# Mutations in a nanobody designed against RnfH

The target was protein RnfH from Pseudomonadota.

Target sequence: MAEIAVEVVYALPERQALLRLSVPAGTSAREAVLLSGIAEAFPGLDVQGCPLGIFGKLLARPEERVLETGERVEIYRPLIADPKEVRKQRAARARSEREGG

Starting nanobody, numbered sequentially along the chain: AVQLQASGGGFVQPGGSLRLSCAASGFTFSYYAMGWFRQAPGKEREFVSYIIIYTGTTYYADSVKGRFTISRDNSKNTVYLQMNSLRAEDTATYYCAKPRPGYGSPYDESRLYWGQGTQVTVSS

Predicted complex (target, then binder):
Amino acid sequence: MAEIAVEVVYALPERQALLRLSVPAGTSAREAVLLSGIAEAFPGLDVQGCPLGIFGKLLARPEERVLETGERVEIYRPLIADPKEVRKQRAARARSEREGG
Amino acid sequence: AVQLQASGGGFVQPGGSLRLSCAASGFTFSYYAMGWFRQAPGKEREFVSYIIIYTGTTYYADSVKGRFTISRDNSKNTVYLQMNSLRAEDTATYYCAKPRPGYGSPYDESRLYWGQGTQVTVSS
Repeated sequence: MAEIAVEVVYALPERQALLRLSVPAGTSAREAVLLSGIAEAFPGLDVQGCPLGIFGKLLARPEERVLETGERVEIYRPLIADPKEVRKQRAARARSEREGG
Repeated sequence: AVQLQASGGGFVQPGGSLRLSCAASGFTFSYYAMGWFRQAPGKEREFVSYIIIYTGTTYYADSVKGRFTISRDNSKNTVYLQMNSLRAEDTATYYCAKPRPGYGSPYDESRLYWGQGTQVTVSS
């Protein structure tokens, strides 16, 4: 079975995970997330419905977007429209970057 | 706790059929792929088949393509393996498995949670 190397990443304000996978050729972005088992590490993550992107761009049909070797599937959270929450996320990220060095 | 319970093994003549079941609990069933592996005495455990529960996409080892069919029933949290045209070399303990987070192939043995096995014996 021909396989390709891909990555799946999920970032929260306070932590992130990067999984490197070998998946069958023809695997879609959604399928890579489901194959990864990442839901076990993040119990609140809806891996069936969460928005997915590649190179910072949201995928319109992640269930149909076939991956190529070297691509990274980015799991996004829904946009938070509350300005106070946006500021909290920005402050937490800035602190995390300083602490991570 | 994750529990995977495989059943449906038995004794069958060459050319016969069996259907294995794997009942799953302790996790959100549709968030994962699940699959079947087998191990014959004195041999390493080998991949048989995988299904991505949500999409229904299936994968098969070359040795079983066209003879085995993997399926699932989301209402019962159960994966099935329909085994047709059985051969002596299919004799093995069959295990169902699901992936855990990690590097490499999702069906690599080191990346799996394992259920108890069920014995399949194909002999004339």

Nothing was measured experimentally; all structures and effects on binding were computed predictions.

1. The first variant combined S105→F, Y107→N, S110→G and Y113→M in CDR3. S105 had grazed target E3 and S22, Y107 had grazed target E3 and P24, S110 had no stable contact, and Y113 had lain against target E40 and hydrogen-bonded to it. When these mutations were applied, predicted binding went up sharply, and the variant became the working design. F105 rested against target M1 and P24 and formed a backbone-to-backbone hydrogen bond with target S22, while the other new residues made no lasting contact. Binder G102 gained a backbone bond to target S36, whereas binder Y103 and G104 lost their interactions with target R20, and binder T57 its packing against target E31. Covering a nonpolar patch with a phenyl ring may have outweighed the losses, although no mutation was tested alone.

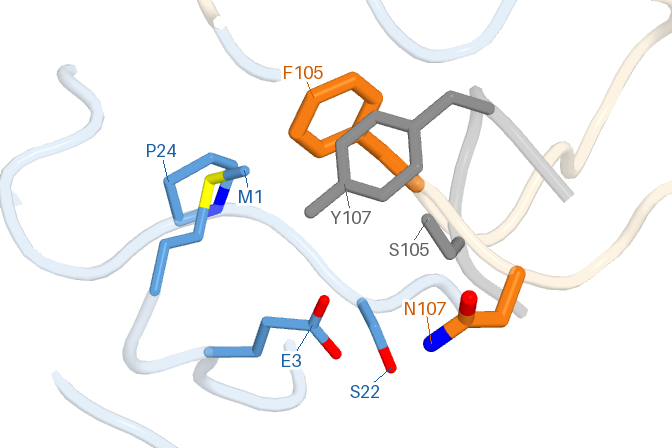
S105→F and Y107→N, with old side chains in gray, new ones in orange, and target M1, E3, S22 and P24 in blue. Here and below, any dashes link polar atoms that lie close in one sampled model; the text goes by what most predictions agree on, which may be fewer bonds.

2. Y54→V replaced a CDR2 tyrosine that lay against target L34 and Q48. For this variant, predicted affinity declined steeply, and the working design was kept. The nanobody could no longer be placed reliably on the target. Valine is hydrophobic but short, and probably could not span the helix residue and loop residue that the ring had reached.

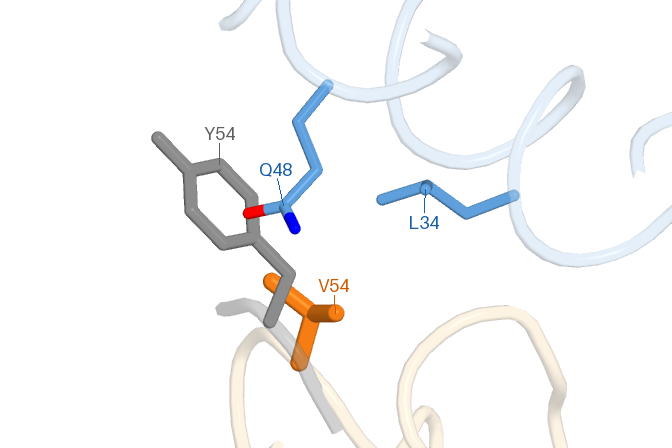
Y54→V beside target L34 and Q48.

3. L112→A shortened a CDR3 leucine that had no persistent contact with the target. Given this mutation, the nanobody was expected to bind far worse, so leucine was retained. No dependable complex emerged, and direct contacts did not explain the loss. The leucine may have supported the shape of CDR3 from within the binder.

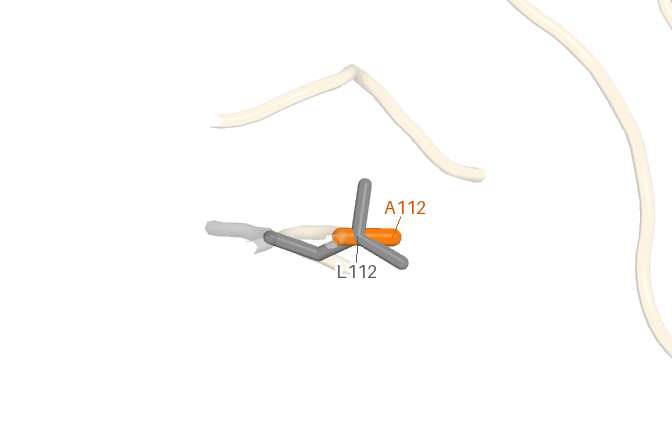
L112→A, with no target residue near enough to be drawn.

4. Y54→V was combined with P99→A, P101→R and L112→Y. Y54 had contacted target L34 and Q48, P99 target G37, and P101 target L19, G37 and E40; L112 had no regular partner. The set rendered the binder much less potent in the prediction and was discarded. Its binding position was unresolved. Since Y54→V had been damaging alone, the result said little about the other mutations, although removing two prolines could have loosened CDR3.

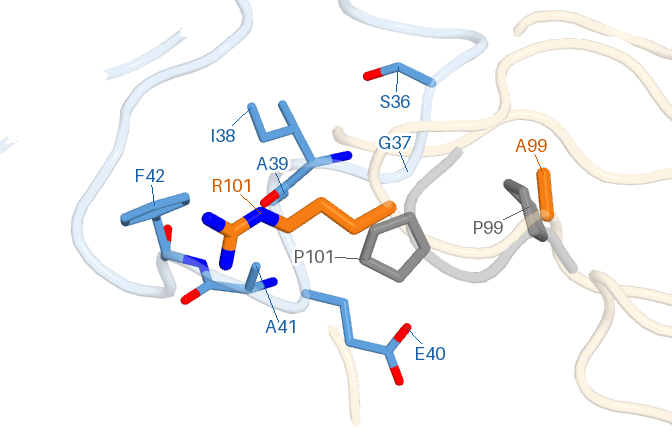
P101→R and P99→A, overlaid on the earlier design's pose, near target S36 through F42.

5. This variant carried Y31→F, Y32→A, Y59→W and G102→A. In CDR1, Y31 had nestled against target A39, D46, V47 and Q48, and Y32 against target G37, A39 and E40, with a hydrogen bond to the E40 backbone. Y59 in CDR2 had covered target M1 and P24, and G102 had shared a backbone bond with target S36. With these changes, computed binding went down heavily, and none was adopted. No credible arrangement was found. Losing the ring and hydroxyl of binder Y32 was one plausible cause among several.

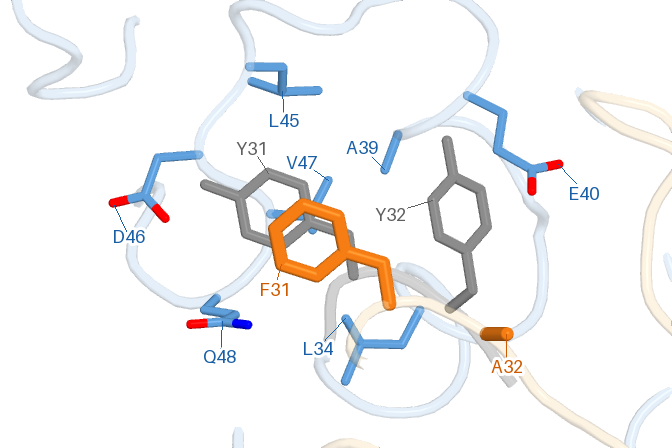
Y31→F and Y32→A near target A39, E40, D46, V47 and Q48.

6. S30→D, Y31→T, Y32→A and F105→M were made together. S30 had hydrogen-bonded to target Q48, the tyrosines had lain along the target surface around A39, E40 and Q48, and F105 had engaged target M1, S22 and P24. Modelled affinity declined greatly for this variant, which was dropped. The complex was too uncertain to read. Removing three aromatic rings probably reduced packing in two separate parts of the interface.

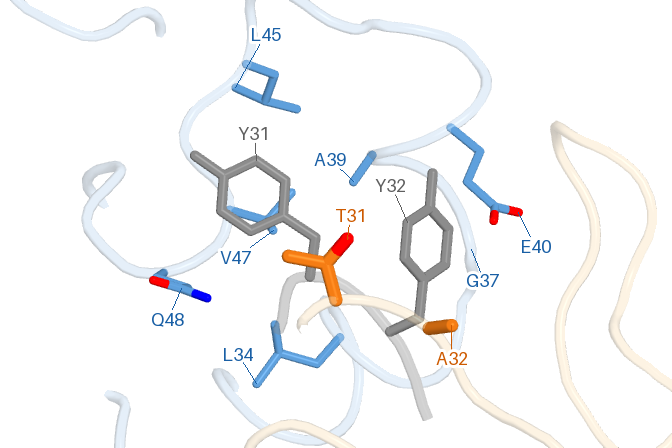
Y31→T and Y32→A near target G37, A39, E40, V47 and Q48.

7. Y31→L accompanied G102→T, Y103→I and G104→N. Y31 had contacted target A39 and the D46–Q48 loop, G102 had bonded to the target S36 backbone, and Y103 and G104 had skimmed the target strand at L21 and S22. With these mutations, the binder was predicted to bind much more weakly, and the working design stood. No reliable placement resulted. Glycine permits backbone angles that are difficult for most residues, especially threonine, so the CDR3 turn may have been distorted.

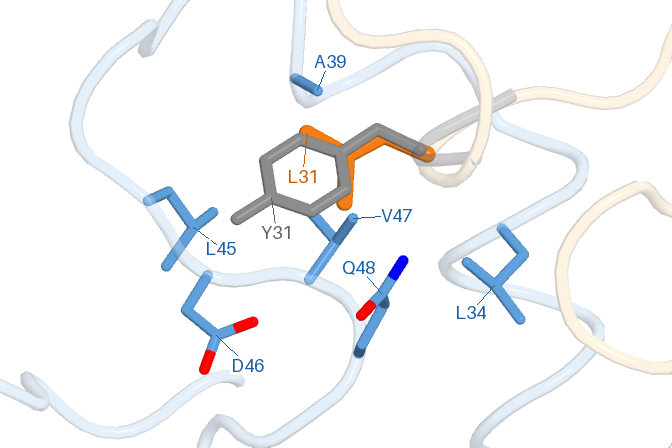
Y31→L, overlaid on the earlier design's pose, near target A39, D46, V47 and Q48.

8. Y50→F removed the hydroxyl from a CDR2 ring that rested against target L35. The mutation rendered the binder more potent in the prediction and was carried into the working design. F50 made only glancing contact with target L35. Elsewhere, binder T57 regained its packing against target E31, binder R100 formed a salt bridge with target E40, and binder S30 lost a backbone hydrogen bond to target Q48. Removing a polar group beside a leucine may have let the neighbouring loops settle more favorably, since the ring itself gained no contact.

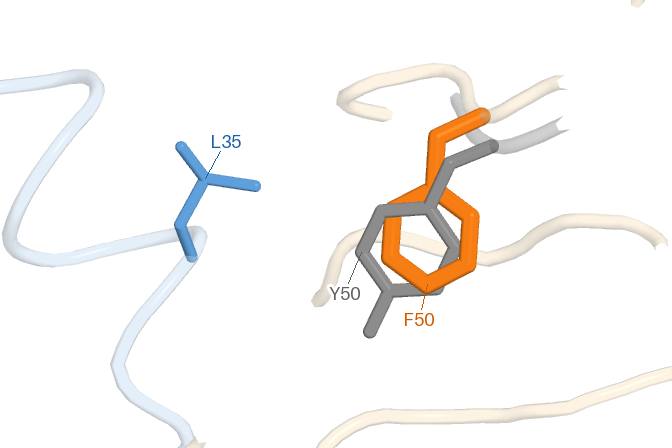
Y50→F beside target L35.

9. Y54→I, P101→R, Y103→S and G104→S were introduced together. Y54 had leaned on target L34 and Q48, and P101 on target L19, G37 and E40, while Y103 and G104 had only brushed the target around S22. For this variant, predicted affinity fell sharply, and it was set aside. I54 scarcely reached the tyrosine's partners, R101 contacted target L19 and A41 and made a backbone hydrogen bond with target E40, and S103 remained peripheral. Binder S104, F50 and P99 settled against target L35. However, the salt bridge from binder K98 to target E40 disappeared, as did the packing of binder Y32 and T57 against target E40 and E31, respectively. The new contacts apparently did not compensate.

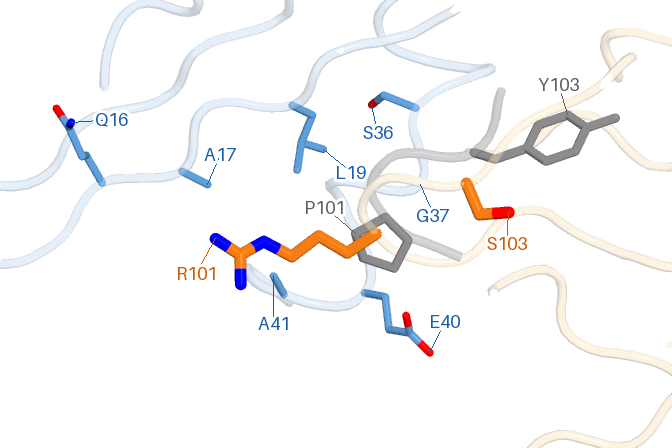
P101→R and Y103→S near target L19, S36, G37, E40 and A41.

10. This variant comprised S30→D, Y54→I, F105→G and the reversion M113→Y. S30 had bonded to target Q48, Y54 had contacted target L34 and Q48, and F105 had covered target M1 and P24 while bonding to target S22. M113 had no stable partner. Once these mutations were applied, expected binding went down markedly, and they were not kept. The binding mode was undefined. Glycine at position 105 would both remove the ring and loosen the hydrogen-bonded backbone, possibly compounding the loss of Y54.

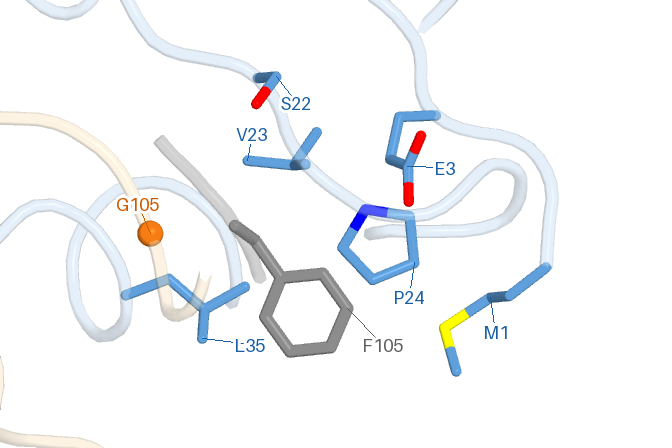
F105→G, overlaid on the earlier design's pose, near target M1, E3, S22 and P24.

11. Y32→S and Y59→F were joined by R100→G and P101→N. Y32 had engaged target A39 and E40, Y59 target M1 and P24, and P101 target L19, G37 and E40; R100 had paired with the charge of target E40. Given this set, the nanobody was predicted to bind far worse, leaving the working design unchanged. S32 only grazed target L34, F59 kept target P24 alone, G100 offered no salt bridge, and N101 lay against target L19 and A41. Binder P99, Y103 and M113 gained contacts, but F105 lost a hydrogen bond to target S22. Weaker polar interactions around target E40 probably contributed.

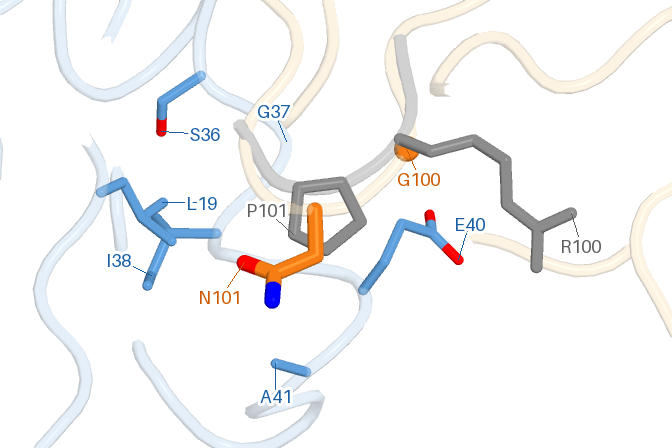
P101→N and R100→G near target L19, G37, E40 and A41.

12. T55→N altered a CDR2 residue in light contact with target E31 and L34. It rendered the modelled binder far less potent, and threonine stayed. No trustworthy complex was obtained, and such slight contacts did not account for so large an effect. The branched threonine may have helped position the loop carrying binder Y54 and T57.

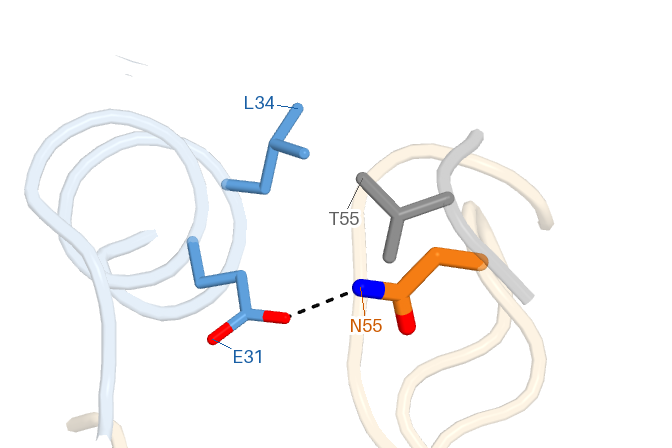
T55→N beside target E31 and L34.

13. Y32→L, Y59→R, P99→G and P106→E were tested as a group. Y32 had engaged target A39 and E40, Y59 target M1 and P24, and P106 target E3, while P99 had skimmed target L35, G37 and E40. With the group applied, predicted binding went down steeply, and the variant was rejected. Its orientation on the target was uncertain. Possible causes included the lost aromatic rings, a more flexible CDR3, and repulsion between the new glutamate and target E3.

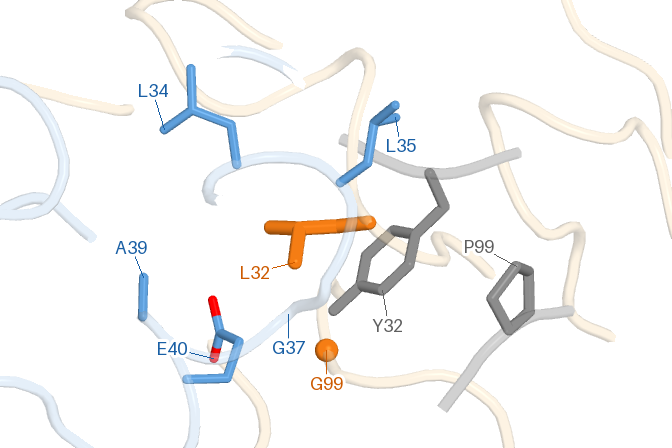
Y32→L and P99→G near target L34, L35, G37, A39 and E40.

14. This variant contained Y31→D, A33→T, P99→G and R100→K. Y31 had lain against target A39 and the D46–Q48 loop, A33 and P99 had lightly touched the target around L35, and R100 had formed a salt bridge with target E40. Its computed affinity declined severely, and it was not carried forward. No convincing complex was produced. Lysine preserved the positive charge, but aspartate replaced a broad ring with a negative charge near target D46, which was plausibly unfavorable.

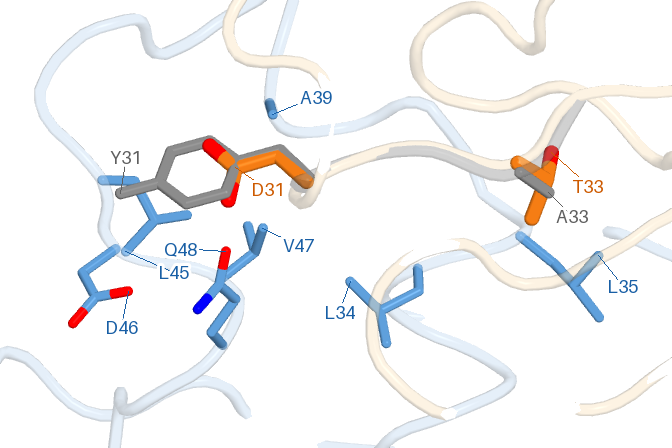
Y31→D and A33→T, overlaid on the earlier design's pose, near target L34, L35, A39, D46 and Q48.

15. S30→L replaced the CDR1 serine that hydrogen-bonded to target Q48. Given leucine here, the binder was expected to bind much worse, so serine was kept. The nanobody had no well-defined position. A leucine side chain cannot form hydrogen bonds, and its bulk may have fitted poorly beside the target's polar amide.

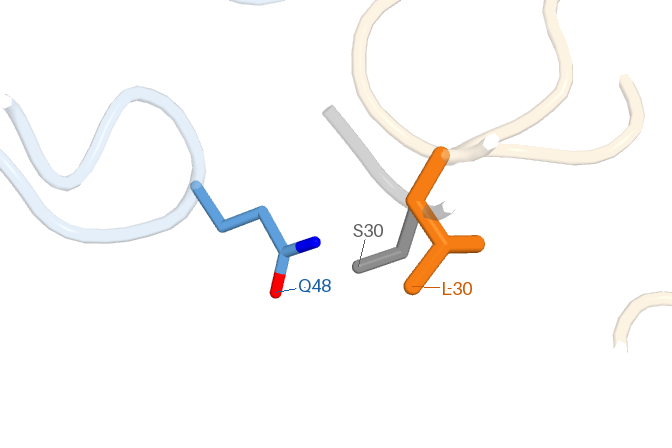
S30→L beside target Q48.

16. Y32→H, A33→W, I52→L and P101→M were combined. Y32 had engaged target A39 and E40, A33 had grazed target L34 and L35, I52 had sat against target E31, L34 and L35, and P101 against target L19, G37 and E40. Together they were predicted to render the binder far less potent, and were discarded. New contacts could not be assigned. Tryptophan may have been too large for the space beside the target helix, although its effect was not isolated.

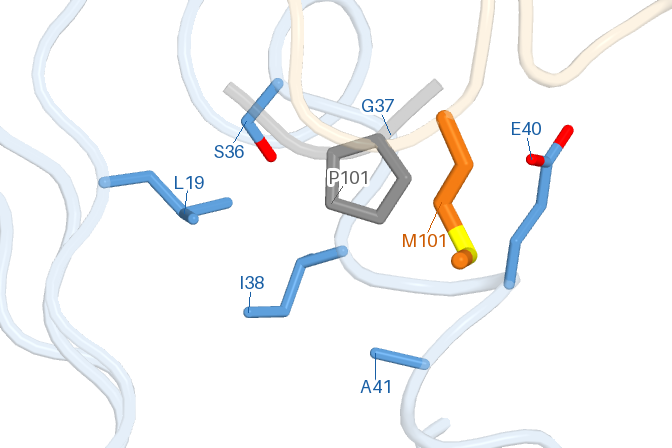
P101→M near target L19, G37, E40 and A41.

17. K98→N changed a CDR3 lysine that formed a salt bridge with target E40. When it was applied, modelled binding went down sharply, and lysine was retained. No reliable binding mode remained. The shorter, neutral asparagine could not preserve the charge pair, and binder R100 apparently did not suffice in its absence.

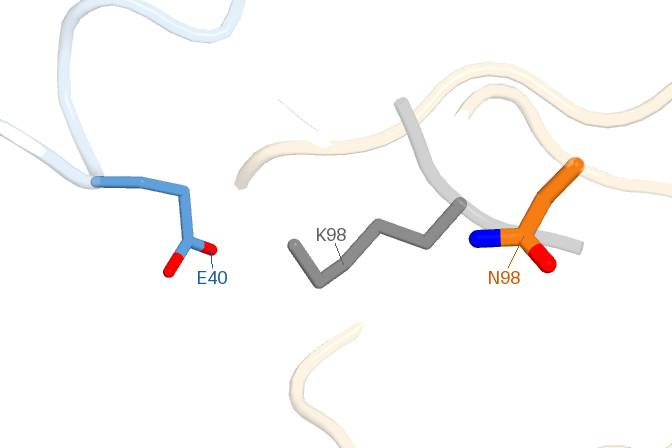
K98→N beside target E40.

18. Y31→K was made with Y103→R, G104→S and F105→W. Y31 had contacted target A39 and the D46–Q48 loop, Y103 and G104 had brushed the target around S22, and F105 had engaged target M1, S22 and P24. For this variant, predicted affinity declined greatly, and the working design was kept. The complex could not be modelled with confidence. A flexible lysine may have substituted poorly for the flat tyrosine, and the enlarged residues at 104 and 105 may have crowded the target strand.

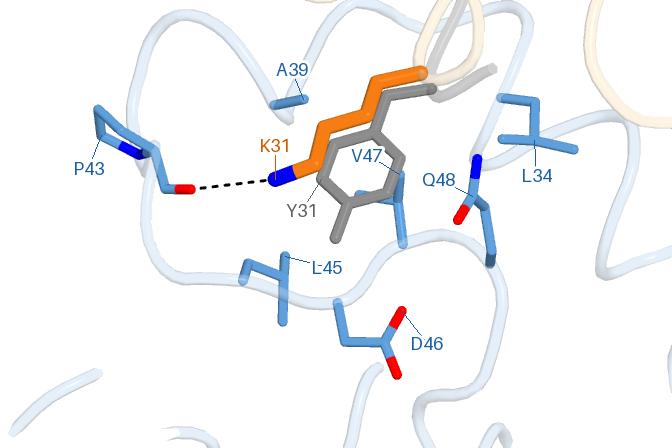
Y31→K near target A39, D46, V47 and Q48.

The best design overall was variant 8, which carried Y50→F, S105→F, Y107→N, S110→G and Y113→M. It was predicted to bind far better than the starting nanobody, through a confidently modelled interface.

Final sequence: AVQLQASGGGFVQPGGSLRLSCAASGFTFSYYAMGWFRQAPGKEREFVSFIIIYTGTTYYADSVKGRFTISRDNSKNTVYLQMNSLRAEDTATYYCAKPRPGYGFPNDEGRLMWGQGTQVTVSS

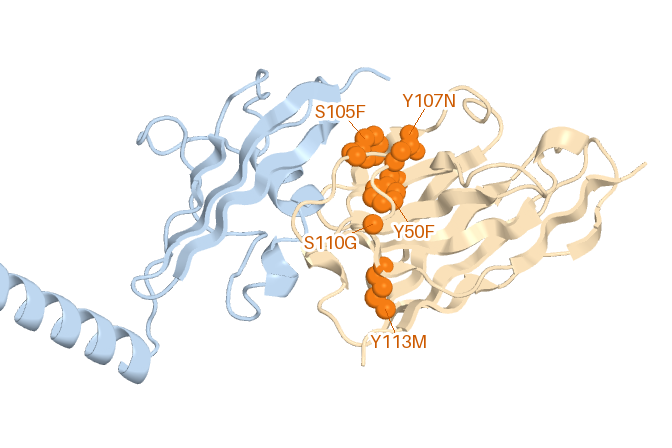
The whole final complex, with the target in pale blue, the binder in pale orange, and side chains that differ from the start as orange spheres.

The predictions favored a binder that covered the target's nonpolar patches and supplied partners for the polar groups around them. On the target helix bearing E31, L34 and L35, this meant a hydrophobic I52, an aromatic Y54 and a hydrogen-bonding T57, with phenylalanine preferred to tyrosine at binder position 50. Target E40 was met by positive charges at binder K98 and R100, flanked by the rings of Y32 and P101. The target loop around Q48 suited a small, polar S30 and an aromatic Y31 on the binder. Target M1 and P24 were covered by binder Y59 and F105, with framework F47 also reaching the methionine, while the backbones of binder G102 and F105 bonded to target S36 and S22, respectively.

Single mutations argued most directly against valine at binder position 54, leucine at 30, asparagine at 55 or 98, and alanine at 112. The results at 55 and 112 indicated that little or no target contact did not make a residue safe to change. With less certainty, because the mutations came in groups, the predictions also favored keeping the CDR1 tyrosines and the prolines and glycines of CDR3, and avoiding acidic side chains beside target E3 and D46.